Interviewer: The target is an XRE family transcriptional regulator from Paenibacillaceae, and what stands out at its binding site is a glutamate on a strand near the end of the chain. Here are the two chains, each numbered from its first residue.
Target: MAKRRFVTNIQEVRKERGMTQQEVGQGFRKPVDITMISRWERGVVRPTATNLLELARVLKINPAKLHFVEDRQDSL
Starting binder: SIKIIIKILSYLIMILNSYYEEVEERAERNGSKKDEKLVKMLKKILTILIELNLNLINEEEQQNQQEEDDDDDDDDDDERRRRRRQ

Predicted structure:
């Protein structure tokens, strides 16, 4: 599996809204595949700001509440 | 301080996003060309502010880890509680 690069609260917010990953992806104006939702939630890749706006709209949360902080678990 | 800038930027994003969503909903309902143009402008502004805020938060977190070591996994929660919820 791809290495985690970010710590994020997307999964927490989604579960608070009672939504599945599929429901989130289908809520986008241009539907997003469930594998991409999973990658965002696991912190493998950060969404663009445009995708963050859509994600916030679908999750019914202000976009400023969605966080992506680089994971310093690298052993370098 | 960067913490103050983050707080101000976060409030600005919240306010602007609320307006953006209102205008977007209105544009879809009424088909107004002026509202459609406003939606596009607000979206551009929001994306810029969101990118900036994400970068500032990440920079603050890296700085904290370098200076304080794992100082406070829970301090953010305590900080929010001291500010109180509404």
């Amino acid at each position: 599996m791809a290495k985690r690069r970010f710590v994020t609260n997307i999964q927490e917010v989604r579960k608070e809204r009672g939504m599945t990953q599929q429901e989130v992806g289908q809520g986008f104006r241009k539907p997003v595949d469930i594998t991409m939702i999973s990658r965002w939630e696991r912190g493998v890749v950060r969404p663009t700001a445009t995708n963050l706006l859509e994600l916030a709209r679908v999750l019914k949360i202000n976009p400023a509440k969605l966080h992506f902080v680089e994971d310093r678990q690298d052993s370098l | 301080s960067i913490k103050i800038i983050i707080k101000i930027l976060s409030y600005l994003i919240m306010i602007l996003n609320s307006y953006y969503e209102e205008v977007e909903e209105r544009a879809e309902r009424n088909g107004s060309k002026k509202d459609e143009k406003l939606v596009k402008m607000l979206k551009k502004i929001l994306t810029i502010l969101i990118e900036l805020n994400l970068n500032l938060i990440n920079e603050e977190e890296q700085q904290n880890q370098q200076e304080e070591d794992d100082d406070d996994d829970d301090d953010d929660d305590d900080e929010r509680r001291r500010r109180r919820r509404q």
How does the starting binder meet that glutamate?

Designer: The glutamate is E70 of the target. The binder's N58, on its second helix, hydrogen-bonds to E70's backbone, and the binder's Q62 hydrogen-bonds to E70 as well. Elsewhere, binder residues I13, N17, L46 and I50 cover a greasy patch made by the target's A49, L53, P63 and A64, while the binder's E24 and E51 form salt bridges with the target's R29 and R46. Nothing here comes from a lab: the structures are computed, and each effect is called from a structure prediction model's own scoring of the interface.

Interviewer: Start with I13Y, on the binder's first helix. I13 rests against the target's A64. Does the I13Y variant lose affinity for the target?

Designer: Yes, a large loss is predicted, so the starting design remains the reference. The model no longer settles on a trustworthy pose, so Y13's contacts can't be read. Tyrosine is bulkier and more polar than isoleucine, which probably suits this small, greasy spot poorly.

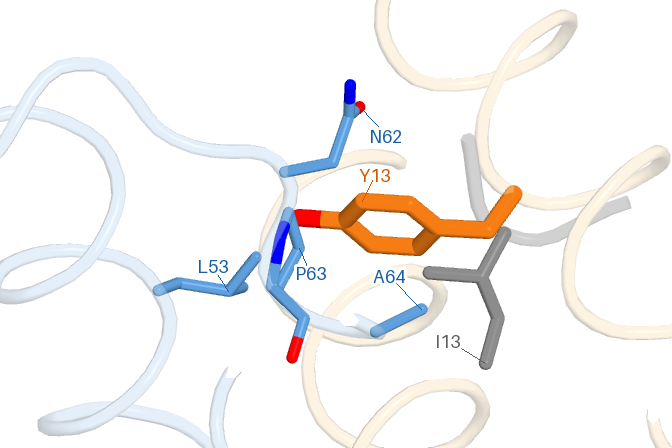
I13Y laid onto the earlier design's pose, with the old side chain gray, the new one orange and target residues L53, N62, P63 and A64 blue. In every panel, a dashed line is a polar contact in that particular model; the discussion ignores those that don't recur across predictions.

Interviewer: Next is N58A. N58 is the residue that bonds to E70's backbone and also lies against E70. If you can, please tell me: with the N58A variant, does the binder become less sticky toward the target?

Designer: Yes, less sticky, by a plain margin in the prediction, and the reference stays. A58 makes no lasting contact, the pose shifts, and the binder's E61 and Q62 lose their holds on V69 and E70. Alanine has no polar group to replace the amide, which is the likely reason.

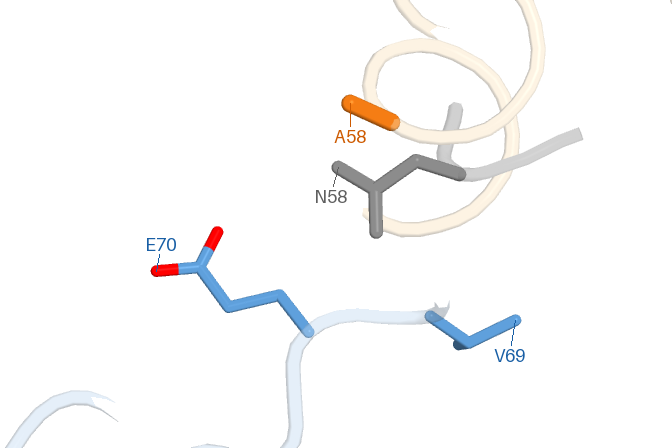
N58A, shown with target residues V69 and E70.

Interviewer: Now a pair, N30T on the first helix and M41I on the second. Neither N30 nor M41 has a steady contact with the target. Statement: N30T with M41I would impair recognition of the target. True?

Designer: Not true; recognition is predicted to stay about steady, and the reference is unchanged. T30 and I41 don't reach the target either, which fits the flat result. The binder's I13 does pick up P63, without visible benefit.

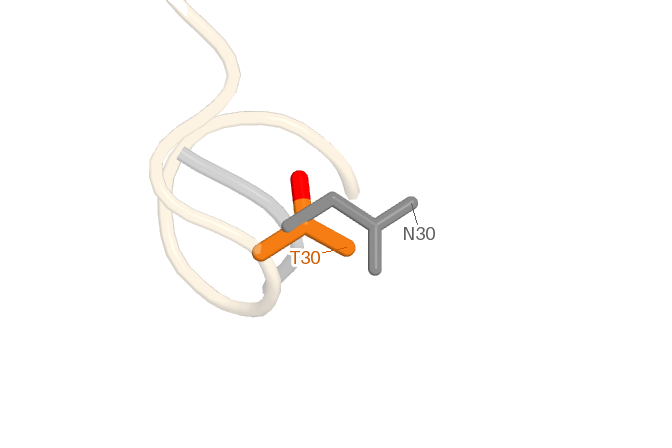
N30T, where no target residue is close enough to be drawn.

Interviewer: Then I50N together with Q66R. I50 sits among the target's A49, L53 and P63, while Q66 has no steady contact. Would this pair tighten or loosen the grip on the target?

Designer: Loosen it, and by a lot, according to the model. The reference holds, and no reliable pose remains from which to read N50 or R66. A polar asparagine in a greasy pocket is the likelier culprit, but the two changes aren't tested apart.

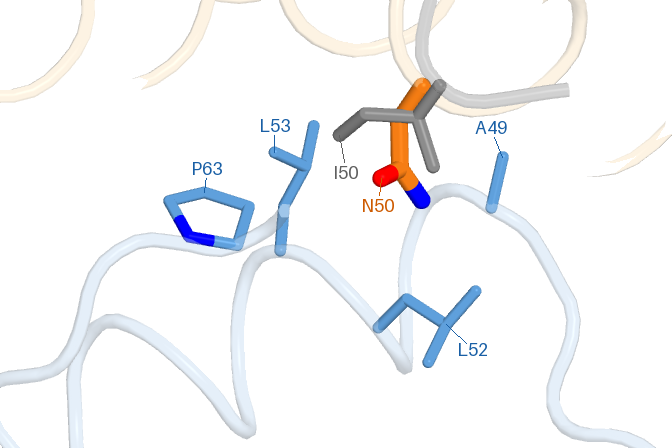
I50N, shown with target residues A49, L52, L53 and P63.

Interviewer: Another pair: E28K on the first helix and Q65M on the second. E28 has no steady contact, and Q65 only grazes the target's R72. Does the E28K and Q65M variant lose affinity for the target?

Designer: No, affinity is predicted to be roughly preserved, and the reference stays put. M65 now lies against R72, while K28 brings a positive charge close to the target's R29, also positive. Any small gain and cost may cancel, though the pair can't show that.

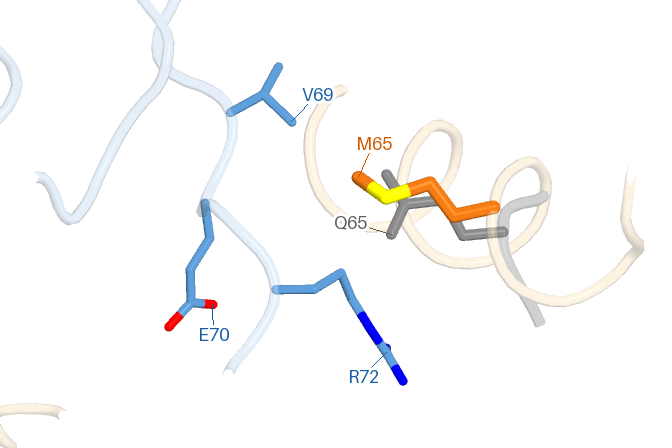
Q65M, shown with target residues V69, E70 and R72.

Interviewer: Back to the glutamate, with N58Y and Q62L together. Both old residues hydrogen-bond to E70. If you can, please tell me: does the binder become less sticky toward the target?

Designer: Yes, far less sticky in the prediction, so the reference is kept. The pose can't be trusted, and the new contacts are unknown. Two amides are replaced at once, which probably removes the polar partners E70 had, but the variant can't divide the blame.

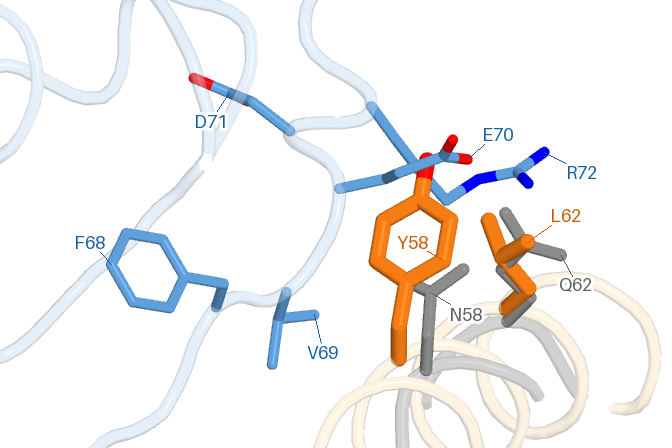
N58Y and Q62L laid onto the earlier design's pose, with target residues F68, V69, E70, D71 and R72.

Interviewer: Between those two positions lies E61, which rests on the target's V69. Statement: E61Y would impair recognition of the target. True?

Designer: Not true; recognition is predicted to improve plainly, and E61Y is carried forward as the new reference. Y61 still covers V69, I13 adds P63, L54 adds L52, and Q62 now bonds to E70's backbone instead of its side chain. An aromatic ring probably suits V69 better than a charged carboxylate does.

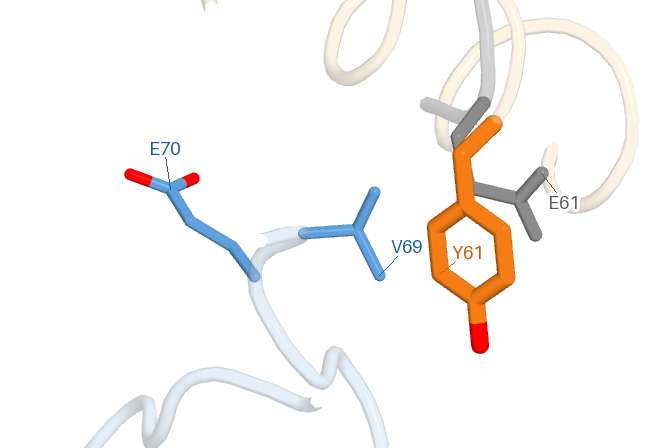
E61Y, shown with target residues V69 and E70.

Interviewer: What about taking it back, Y61E, along with R83M on the third helix? Y61 covers V69, and R83 touches nothing steadily. Would that tighten or loosen the grip on the target?

Designer: Loosen it, plainly, in the model's view, so the reference keeps Y61. E61 still rests on V69, and M83 stays clear of the target. That agrees with tyrosine being the better partner for V69, although R83M comes along for the ride.

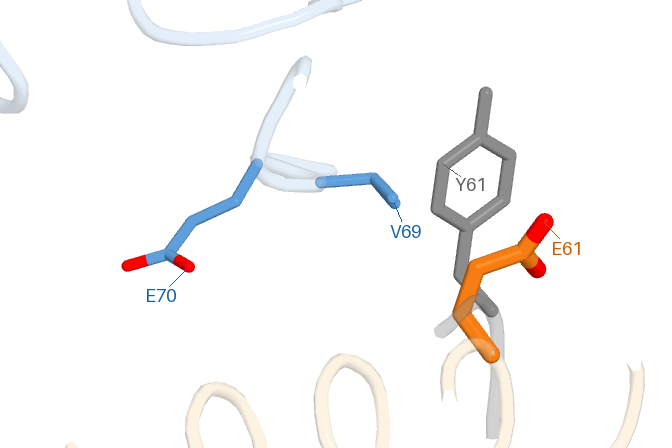
Y61E, shown with target residues V69 and E70.

Interviewer: Position 58 again, now N58R. The asparagine still bonds to E70's backbone, and arginine could in principle pair with an acidic residue. Does the N58R variant lose affinity for the target?

Designer: Yes, a large loss is predicted, and the reference is unchanged. R58 finds no steady contact, and the pose shifts. Y61 moves from V69 to E70, and Q62 loses its bond to E70's backbone. Arginine is much larger than asparagine and probably doesn't fit here, whatever its charge offers.

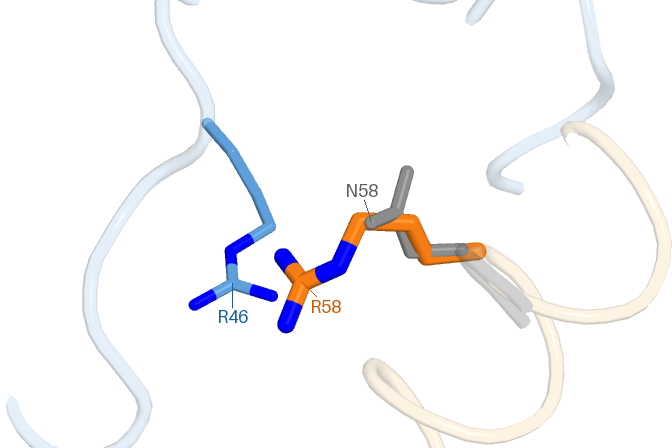
N58R with the old binder laid onto the new pose, and target residue R46 drawn.

Interviewer: Turn to the third helix, with R82K and R83L. Neither arginine has a steady contact. If you can, please tell me: does the binder become less sticky toward the target?

Designer: No, about equally sticky by prediction, and the reference stays. K82 and L83 don't touch the target either, so there is little at the interface to change.

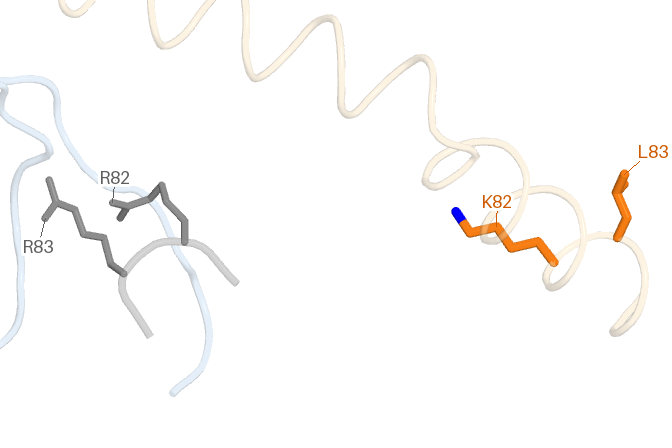
R82K and R83L with the old binder laid onto the new pose, where no target residue is close enough to be drawn.

Interviewer: Now L46E with R80E. L46 lies against the target's L53, and R80 has no steady contact. Statement: this pair would impair recognition of the target. True?

Designer: True, recognition is predicted to be badly impaired, and the reference holds. No dependable pose emerges to show what E46 or E80 does. Placing a charge opposite a leucine is the probable problem, though R80E isn't ruled out.

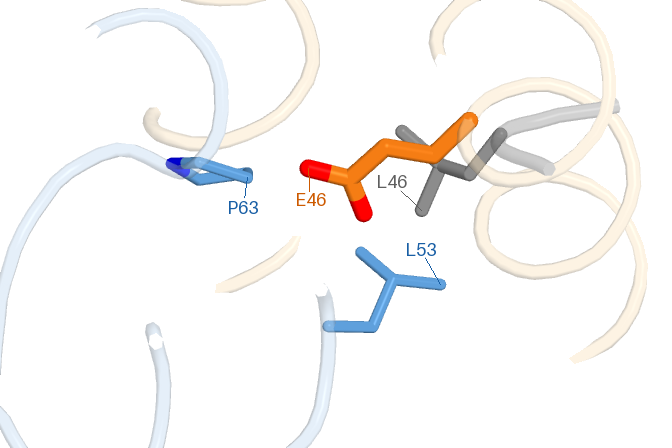
L46E, shown with target residues L53 and P63.

Interviewer: E79H is a single change on the third helix, at a residue with no steady contact. Would E79H tighten or loosen the grip on the target?

Designer: Neither, likely; the prediction comes out about level, and the reference remains. H79 stays out of the target's reach, just as E79 did.

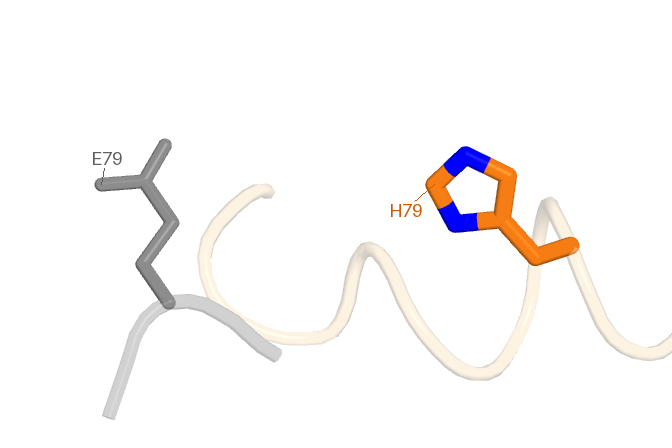
E79H with the old binder laid onto the new pose, where no target residue is close enough to be drawn.

Interviewer: On the second helix, T47 touches the target's A49. The variant is T47Y with R84T, and R84 has no steady contact. Does it lose affinity for the target?

Designer: Yes, a large loss is predicted, so the reference keeps T47. Yet Y47 touches A49, T50 and L53 and hydrogen-bonds to T50, and Q62 gains R72. I50 does lose A49, but on the whole the contacts don't explain so large a drop. T84 touches nothing.

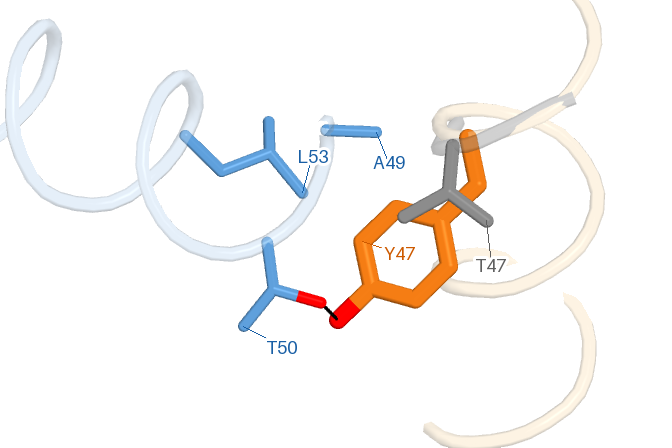
T47Y, shown with target residues A49, T50 and L53.

Interviewer: The same position again: T47E, paired with E24L. T47 touches A49, and E24 holds a salt bridge with the target's R29. If you can, please tell me: does the binder become less sticky toward the target?

Designer: No, it becomes plainly stickier in the prediction, and both changes go into the new reference. E47 keeps A49 and adds a hydrogen bond to T50, a polar match. L24 gives up the salt bridge but still lies against R29. The pair shares the credit for now.

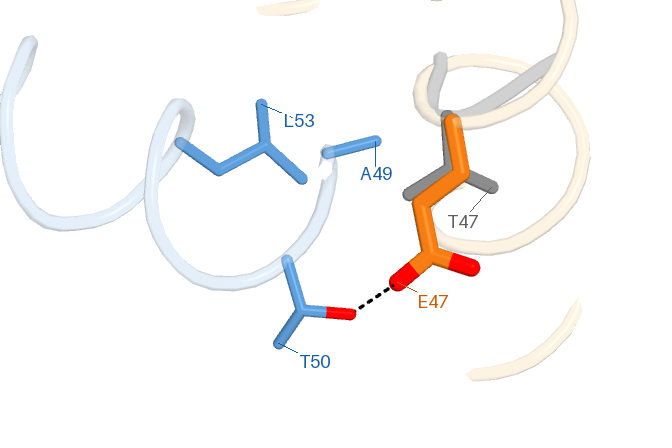
T47E, shown with target residues A49, T50 and L53.

Interviewer: Then try L24E, with Q65M. L24 lies against R29, and Q65 has no steady contact in this reference. Statement: the pair would impair recognition of the target. True?

Designer: True, recognition is predicted to be plainly impaired, and the reference keeps L24. E24 regains its salt bridge with R29, and L54 reaches H67, while M65 touches nothing steadily. The contacts don't explain the loss. It hints that leucine helps at 24, but Q65M is present too.

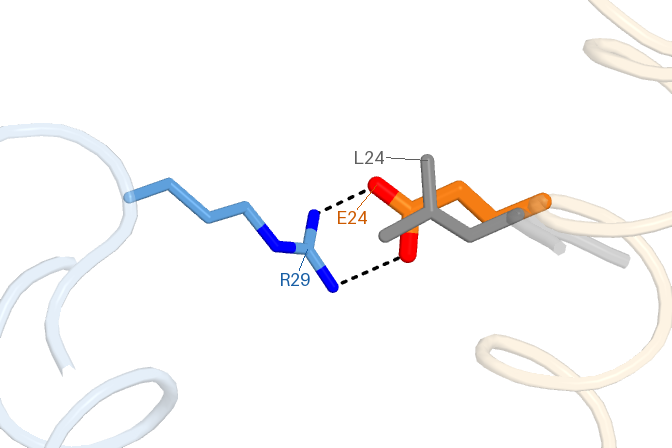
L24E, shown with target residue R29.

Interviewer: I57 rests on the target's H67. The variant is I57K with D71I, the latter at a binder loop residue with no steady contact. Would it tighten or loosen the grip on the target?

Designer: Loosen it, plainly, the model suggests, and the reference stands. K57 hydrogen-bonds to A64's backbone but gives up H67, and E51 lets go of A49. I71 makes no steady contact. The new bond probably doesn't repay the lost greasy contact.

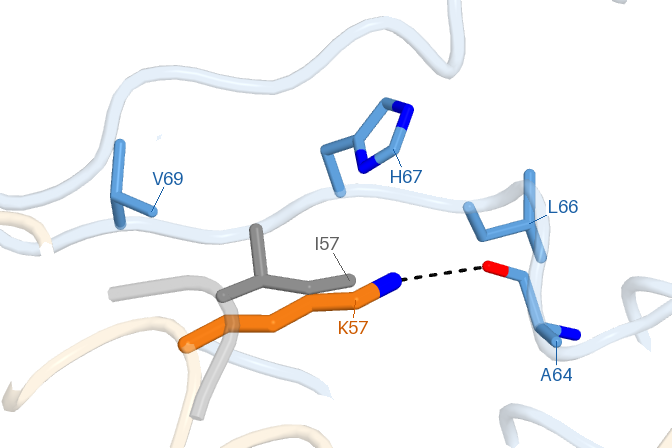
I57K from the variant with D71I, shown with target residues A64, L66, H67 and V69.

Interviewer: And I57K with Q65M instead? I57 still rests on H67, and Q65 is still free. Does this variant lose affinity for the target?

Designer: Yes, a plain loss is predicted again, and the reference is retained. K57 makes the same bond to A64's backbone, and M65 finds no steady contact. I57K is common to both losing pairs, which points toward it without isolating it.

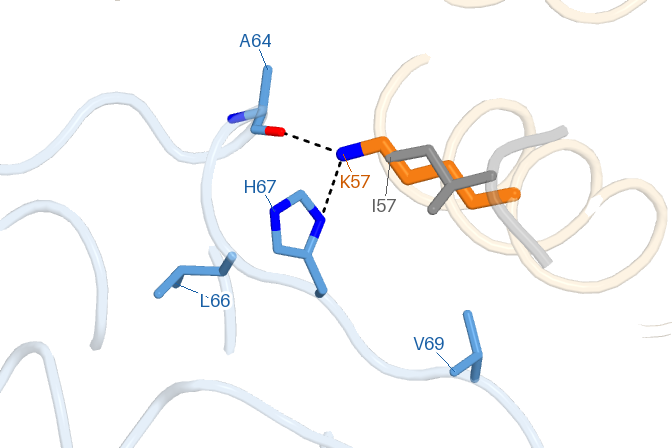
I57K from the variant with Q65M, shown with target residues A64, L66, H67 and V69.

Interviewer: So which design comes out best?

Designer: The reference with E61Y, E24L and T47E, which is predicted to bind better than the starting design.
Best design: SIKIIIKILSYLIMILNSYYEEVLERAERNGSKKDEKLVKMLKKILEILIELNLNLINEEYQQNQQEEDDDDDDDDDDERRRRRRQ

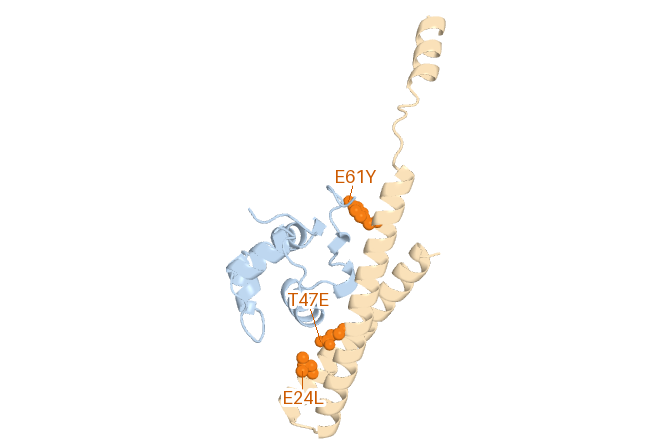
The whole final complex, with the target pale blue, the binder pale orange and the side chains that differ from the start as orange spheres.

Interviewer: What does this target want from a binder?

Designer: The predictions favor greasy, well-fitted side chains at binder positions 13, 46 and 50, facing A49, L53, P63 and A64; tyrosine at 13 does badly, as do the pairs that put a polar or charged residue at 46 or 50. Position 58 wants asparagine, for E70's backbone: alanine, arginine and, in a pair, tyrosine all lose. Position 61 favors tyrosine over glutamate against V69. Glutamate at 47 looks good beside T50, and tyrosine there looks bad, though each is tried only with a partner change. Leucine at 24 and isoleucine at 57 also seem preferable to the charged residues tried, with the same caution. The changes tried at 79 and 82, away from the target, matter little. And a new contact alone is no promise: T47Y gains several and still falls far behind.